# Designing a minibinder against cysteine dioxygenase

Target, cysteine dioxygenase from Chloroflexota: MTDVNSNYSMDYFIEDVQRIMSSGSNRSSIVEQIEPLLKQVMHRNDLLQESLKVEMSDGRYSYTFFRTEDESLAITAPAFLPGRPTPVHDHLTWGVIGVYSGRQKTTRYLRIDHGESEGIAELKLYSDEILTRGATYPLIPPDDIHRIEALGDDPGISIHVLGTDLRHQKRHMFNPEDGTVEDWDGGSMMR

Starting minibinder, 83 residues: GRISLEFTKPLTEAEAERNNELRRRLFRAMARLVRARDRGDEDDEDEDAALKAELADLIDQLEAVNGPGFRAEISDDDPAPDF

The site centers on the target's strands and connecting loop from Lys124 to Tyr137. Around them lie helical Glu35, Lys39 and His43, strand residue Leu110, and loop residues Arg103 and Asp143.

All structures and binding effects here are inferred by computation, not measured. Each mutant is built from and compared with the baseline, the best design so far.

## 1. I3V

Ile3 sits in the first strand of the starting binder, which has no reliably modelled position on the target. True or false: I3V would boost predicted affinity.

Prediction: True, it rises sharply, and this mutant becomes the baseline. Val3 forms backbone hydrogen bonds with target Tyr126 and Asp128. Its smaller side chain may let the two strands pair more comfortably.

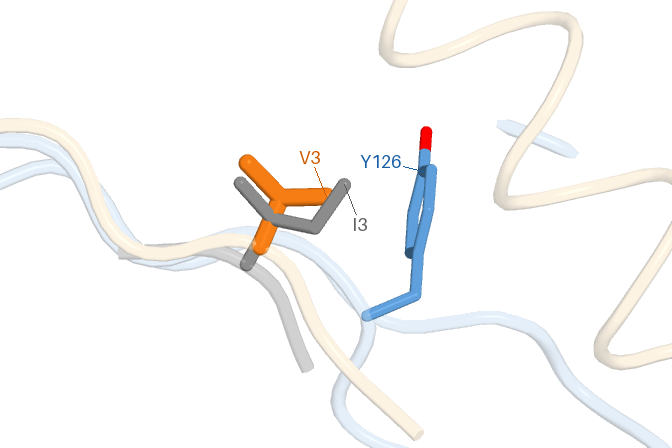
I3V beside target Tyr126, with the old side chain gray, the new one orange and the target blue. Here and below, any dashes link polar atoms that lie close in one sampled model; the text goes by what most predictions agree on, which may be fewer bonds.

## 2. R2L

Binder Arg2, in the first strand, rests against target Leu125 and Tyr126. True or false: compared with the baseline, R2L changes modelled binding very little.

Prediction: False; it deteriorates greatly. Leu2 keeps those contacts and adds target Ser127, but a purely nonpolar side chain may be poorly suited near the target's acidic Asp128.

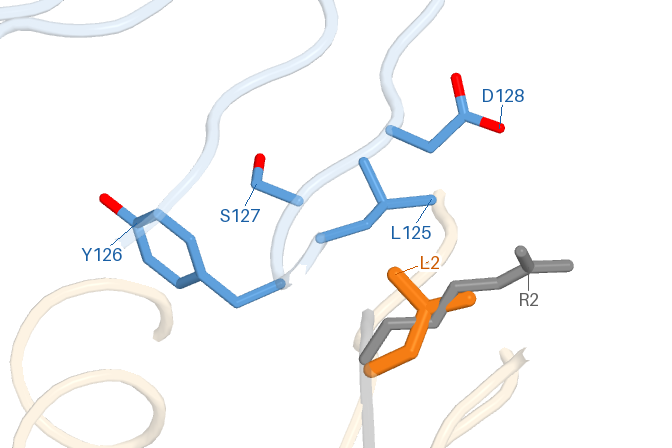
R2L with target Leu125, Tyr126, Ser127 and Asp128.

## 3. F7Q

In the same binder strand, Phe7 pairs its backbone with target Ile130 and leans on Leu131. Does F7Q affect computed binding?

Prediction: It seems to: binding weakens markedly. The backbone bond survives, but the Leu131 contact disappears, suggesting that polar glutamine cannot replace the ring's hydrophobic packing.

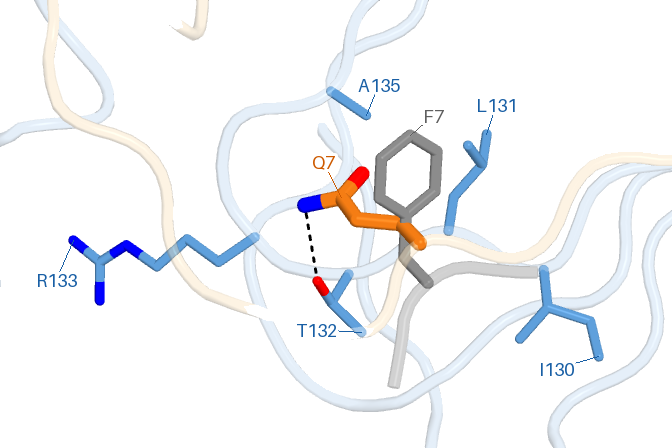
F7Q with target Ile130, Leu131, Thr132, Arg133 and Ala135.

## 4. P81I

Pro81 lies in a binder loop and makes no lasting target contact. In what direction, if any, would P81I move predicted binding?

Prediction: Downward. Ile81 does not engage the target either, and binder Phe7 loses its backbone bond to target Ile130. Proline's rigidity may support the interface indirectly.

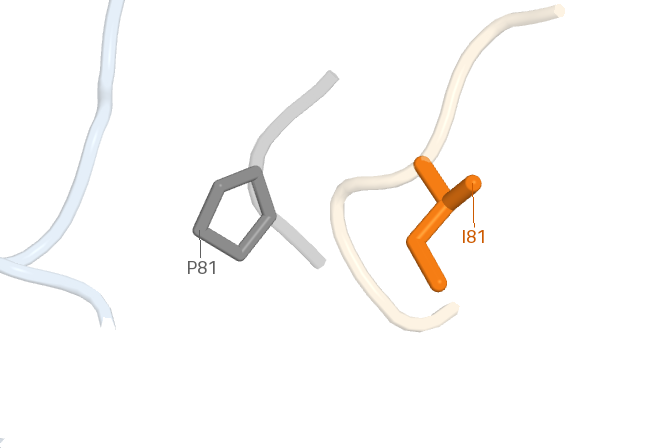
P81I, with the old binder laid onto the new pose and no target residue close enough to draw.

## 5. R2Y

Binder Arg2 still lies against target Leu125 and Tyr126. True or false: R2Y would boost expected affinity.

Prediction: True, it goes up, and the swap joins the baseline. Tyr2 keeps both contacts and reaches target Asp128. A broad ring with a polar tip plausibly suits this mixed surface better than arginine or leucine does.

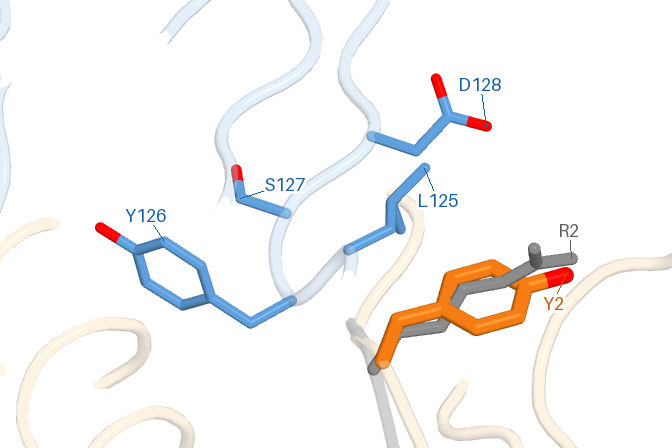
R2Y with target Leu125, Tyr126, Ser127 and Asp128.

## 6. A31L

Ala31, in the binder's first helix, nestles against target Leu110 and Tyr126. True or false: A31L changes modelled binding very little.

Prediction: False; it deteriorates. Leu31 retains these neighbors and also meets target Asp143. Its shape may put nonpolar atoms awkwardly close to that charge.

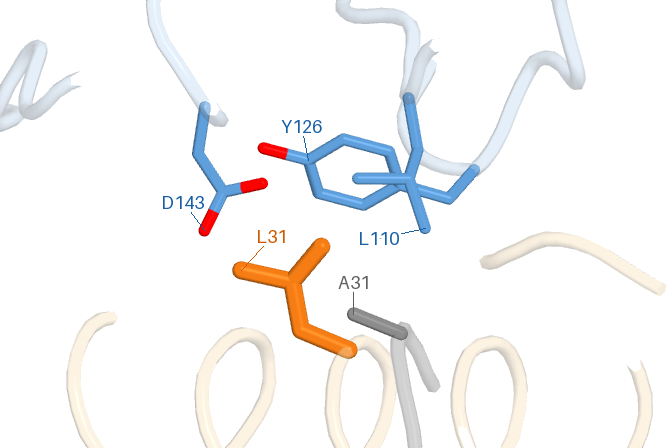
A31L with target Leu110, Tyr126 and Asp143.

## 7. R23M

From the same binder helix, Arg23 forms a salt bridge with target Glu129 and a hydrogen bond to the Thr136 backbone. Does R23M affect predicted binding?

Prediction: It seems to: binding weakens greatly. The binder adopts a different pose, with Met23 against target Val54 and Met56. Methionine cannot reproduce arginine's polar bonds, which probably help position the helix.

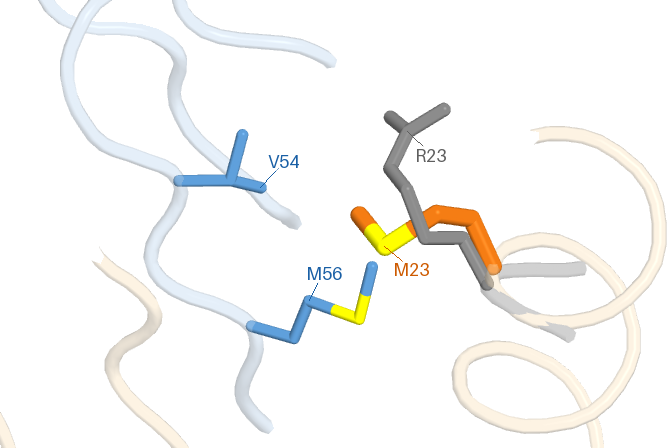
R23M with target Val54 and Met56, the old binder laid onto the new pose.

## 8. L5P

Leu5, in the binder's first strand, shares backbone hydrogen bonds with target Asp128 and Ile130 and touches Glu129. In what direction, if any, would L5P move computed binding?

Prediction: Steeply downward, and the binder can no longer be placed reliably. Proline lacks an amide hydrogen and restricts the backbone, so it probably disrupts strand pairing.

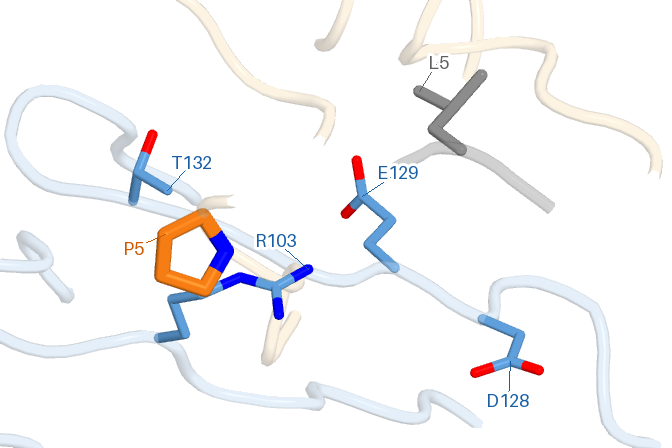
L5P laid onto the earlier design's pose, with target Arg103, Asp128, Glu129 and Thr132.

## 9. N20R

Asn20, in the binder's first helix, hydrogen-bonds to the backbones of target Gly134 and Thr136 and to the Thr136 side chain, fitting against Ala135 and Thr136. True or false: N20R would boost predicted affinity.

Prediction: False; it falls sharply, and no convincing pose emerges. Arginine is probably too long for the close network that asparagine's compact amide supports.

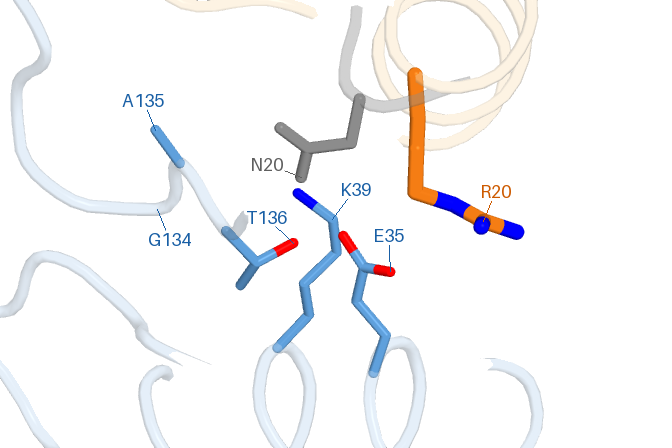
N20R with target Glu35, Lys39, Gly134, Ala135 and Thr136.

## 10. A16T

A helical turn earlier, binder Ala16 touches target Lys39 and Gly134. True or false: A16T changes modelled binding very little.

Prediction: False; it deteriorates. Thr16 has the same partners, so contacts do not explain the decline. Threonine's lower preference for helices may contribute.

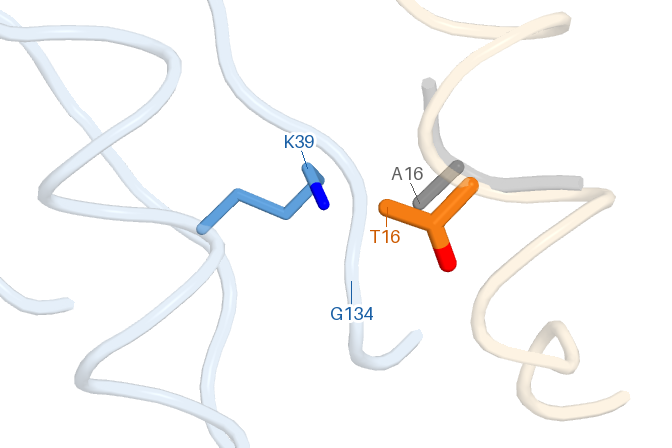
A16T with target Lys39 and Gly134.

## 11. A31I

The baseline's helical Ala31 contacts target Leu110 and Tyr126. Does A31I affect computed binding?

Prediction: It doesn't appear to, and the baseline keeps alanine. Ile31 holds both contacts. Binder Phe27 gains contact with target Tyr126, while binder Arg35 loses its salt bridge to target Asp143, changes that may cancel. Since leucine fares worse, shape seems to matter beyond size alone.

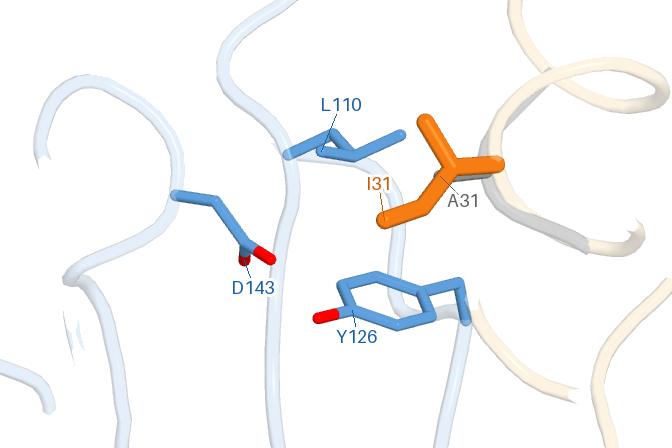
A31I with target Leu110, Tyr126 and Asp143.

## 12. M30W

Next door in the binder helix, Met30 rests on target Tyr126. In what direction, if any, would M30W move predicted binding?

Prediction: Far downward, with no dependable placement on the target. Tryptophan's large, rigid rings probably cannot fit where flexible methionine does.

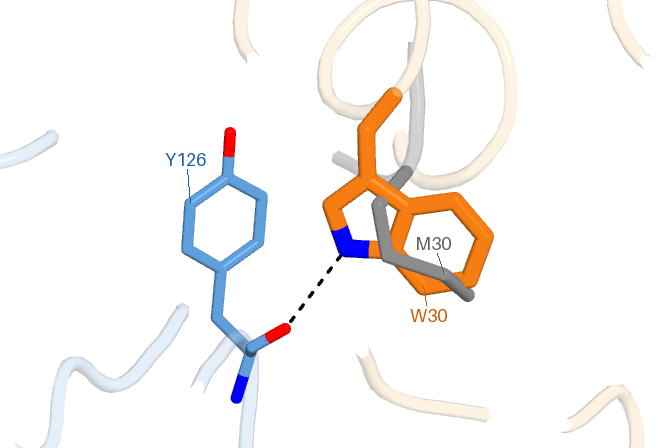
M30W with target Tyr126.

## 13. E17K

Glu17, in the binder's first helix, only grazes target Lys39. True or false: E17K would boost expected affinity.

Prediction: False; it drops substantially. Lys17 finds no stable partner. Binder Val3 gains contact with target Ser127, but binder Lys9 and Leu11 lose their hydrogen bonds to target Thr132 and Arg133, and binder Ala16 leaves target Gly134. Repulsion from Lys39 may displace this region.

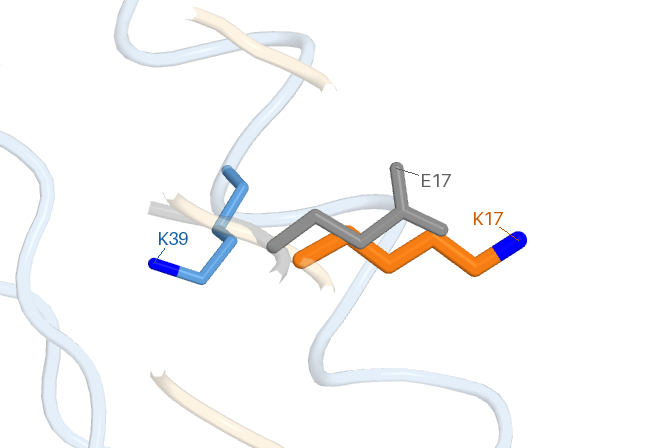
E17K with target Lys39.

## 14. V3I

Binder Val3 pairs its strand backbone with target Tyr126 and Asp128. True or false: with Tyr2 now beside it, the reversal V3I changes modelled binding very little.

Prediction: False; it deteriorates greatly. Ile3 keeps the pairing, and binder Ser4 gains a hydrogen bond to target Asp128. However, binder Lys9, Leu11 and Ala16 lose their respective links to target Thr132, Arg133 and Gly134. The extra bulk may alter how the whole strand sits.

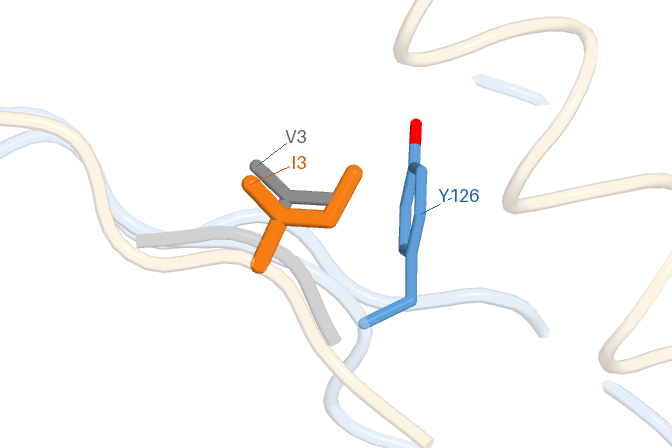
V3I with target Tyr126.

## 15. E13P

Glu13, near the start of the binder's first helix, lies against target His43. Does E13P affect predicted binding?

Prediction: It seems to: binding improves, and this mutant becomes the baseline. Pro13 keeps the His43 contact, while binder Phe27 gains one with target Tyr126. A helix's first turn often accommodates proline, which may steady it here.

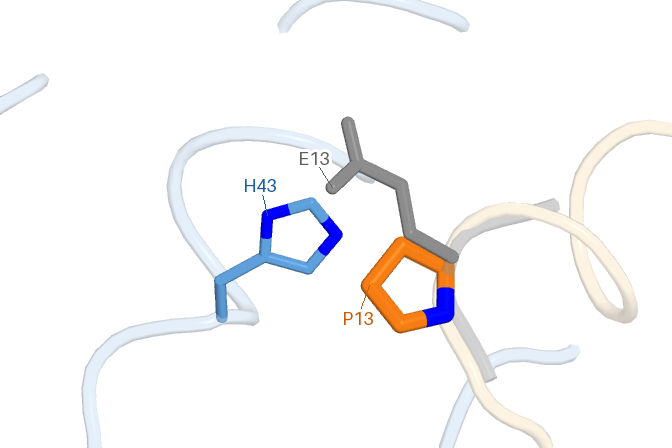
E13P with target His43.

## 16. G1A

Gly1, at the binder's tip, lightly brushes target Leu125 and Tyr126. In what direction, if any, would G1A move computed binding?

Prediction: Sharply downward. Ala1 brushes the same residues, and binder Val3 and Ser4 gain contacts with target Ser127 and Asp128. Yet binder Tyr2 leaves Asp128, and binder Lys9 and Leu11 lose their bonds to target Thr132 and Arg133. Glycine's flexibility may help the strand settle.

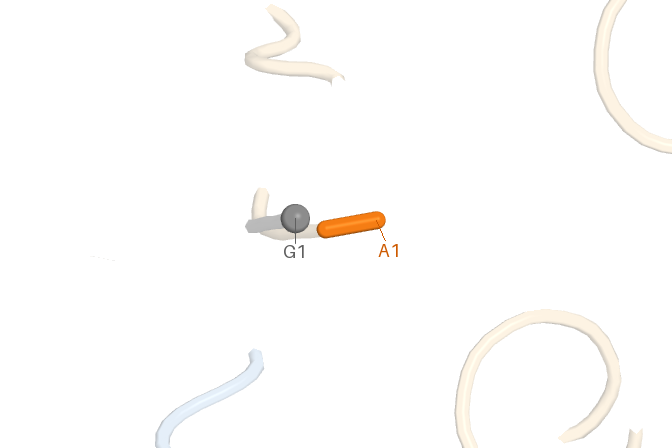
G1A, with no target residue close enough to draw.

## 17. A72G

Ala72, in the binder's second strand, has no persistent target contact. True or false: A72G would boost predicted affinity.

Prediction: False; it falls steeply. Gly72 also lacks a steady partner, so contacts offer no explanation. Glycine may destabilize the strand and thus the fold.

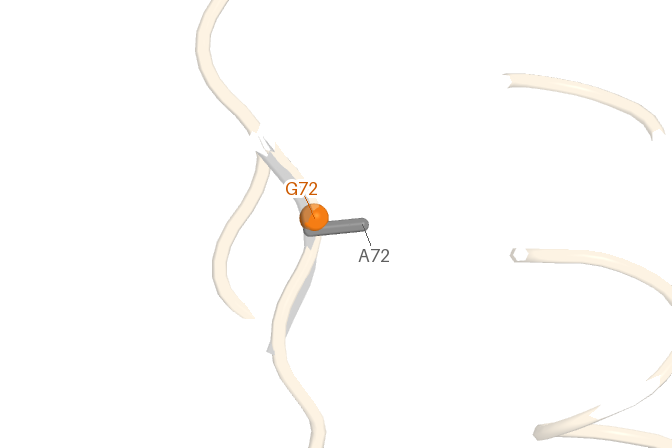
A72G, with no target residue near enough to show.

## 18. R24E

Arg24, in the binder's first helix, makes marginal contact with target Glu35. True or false: R24E changes modelled binding very little.

Prediction: False; it deteriorates severely. Glu24 forms a salt bridge with target Arg108 and touches Tyr137 and Pro138, but sits near the similarly charged Glu35. Binder Glu17 also loses the salt bridge it makes to target Lys39 in this baseline. These costs apparently outweigh the gains.

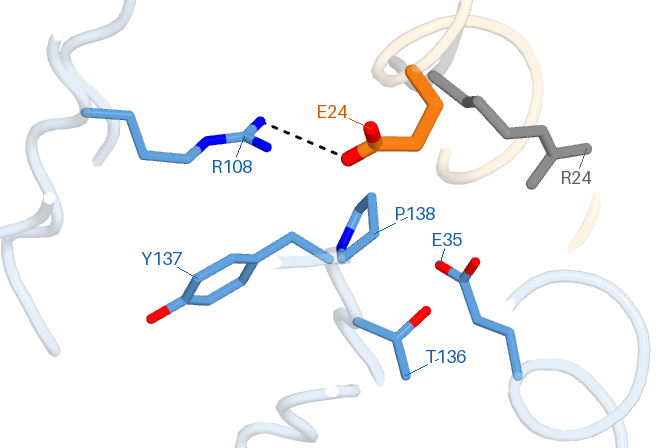
R24E with target Glu35, Arg108, Thr136, Tyr137 and Pro138.

## What this target wants from a binder

The best design is mutant 15, which carries I3V, R2Y and E13P. It has a confidently modelled interface and is predicted to bind far better than the start.

Final sequence: GYVSLEFTKPLTPAEAERNNELRRRLFRAMARLVRARDRGDEDDEDEDAALKAELADLIDQLEAVNGPGFRAEISDDDPAPDF

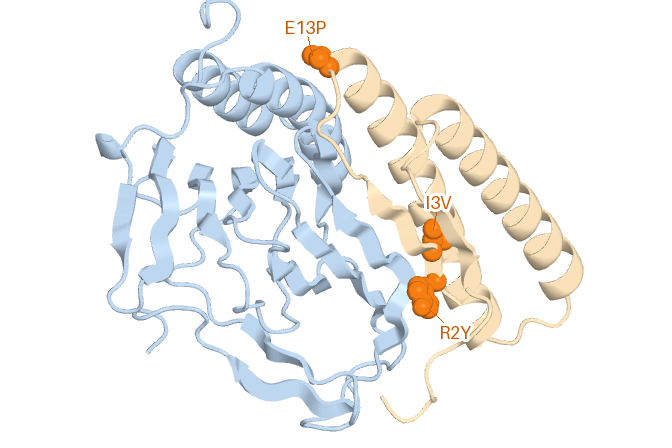
The final complex, with the target pale blue, the binder pale orange and side chains that differ from the start as orange spheres.

The predictions favor a binder strand whose Val3, Leu5 and Phe7 pair with the target backbone from Tyr126 to Ile130, followed by loop bonds from Lys9 and Leu11 to target Thr132 and Arg133. Among the binder residues tried, they prefer flexible Gly1, aromatic but polar Tyr2, compact Val3 and hydrophobic Phe7.

Along the binder helix, they favor rigid Pro13, small Ala16, acidic Glu17 facing target Lys39, the short amide of Asn20 at target Gly134 and Thr136, and basic Arg23 facing target Glu129. Binder Phe27, Met30 and Ala31 supply nonpolar packing around target Tyr126, with isoleucine tolerated at position 31.

The predictions disfavor proline within the paired strand, much larger side chains at binder positions 20 and 30, leucine at 31, and charge reversals at 17 and 24. They also favor keeping binder Ala72 and Pro81, which may support the fold without steadily touching the target.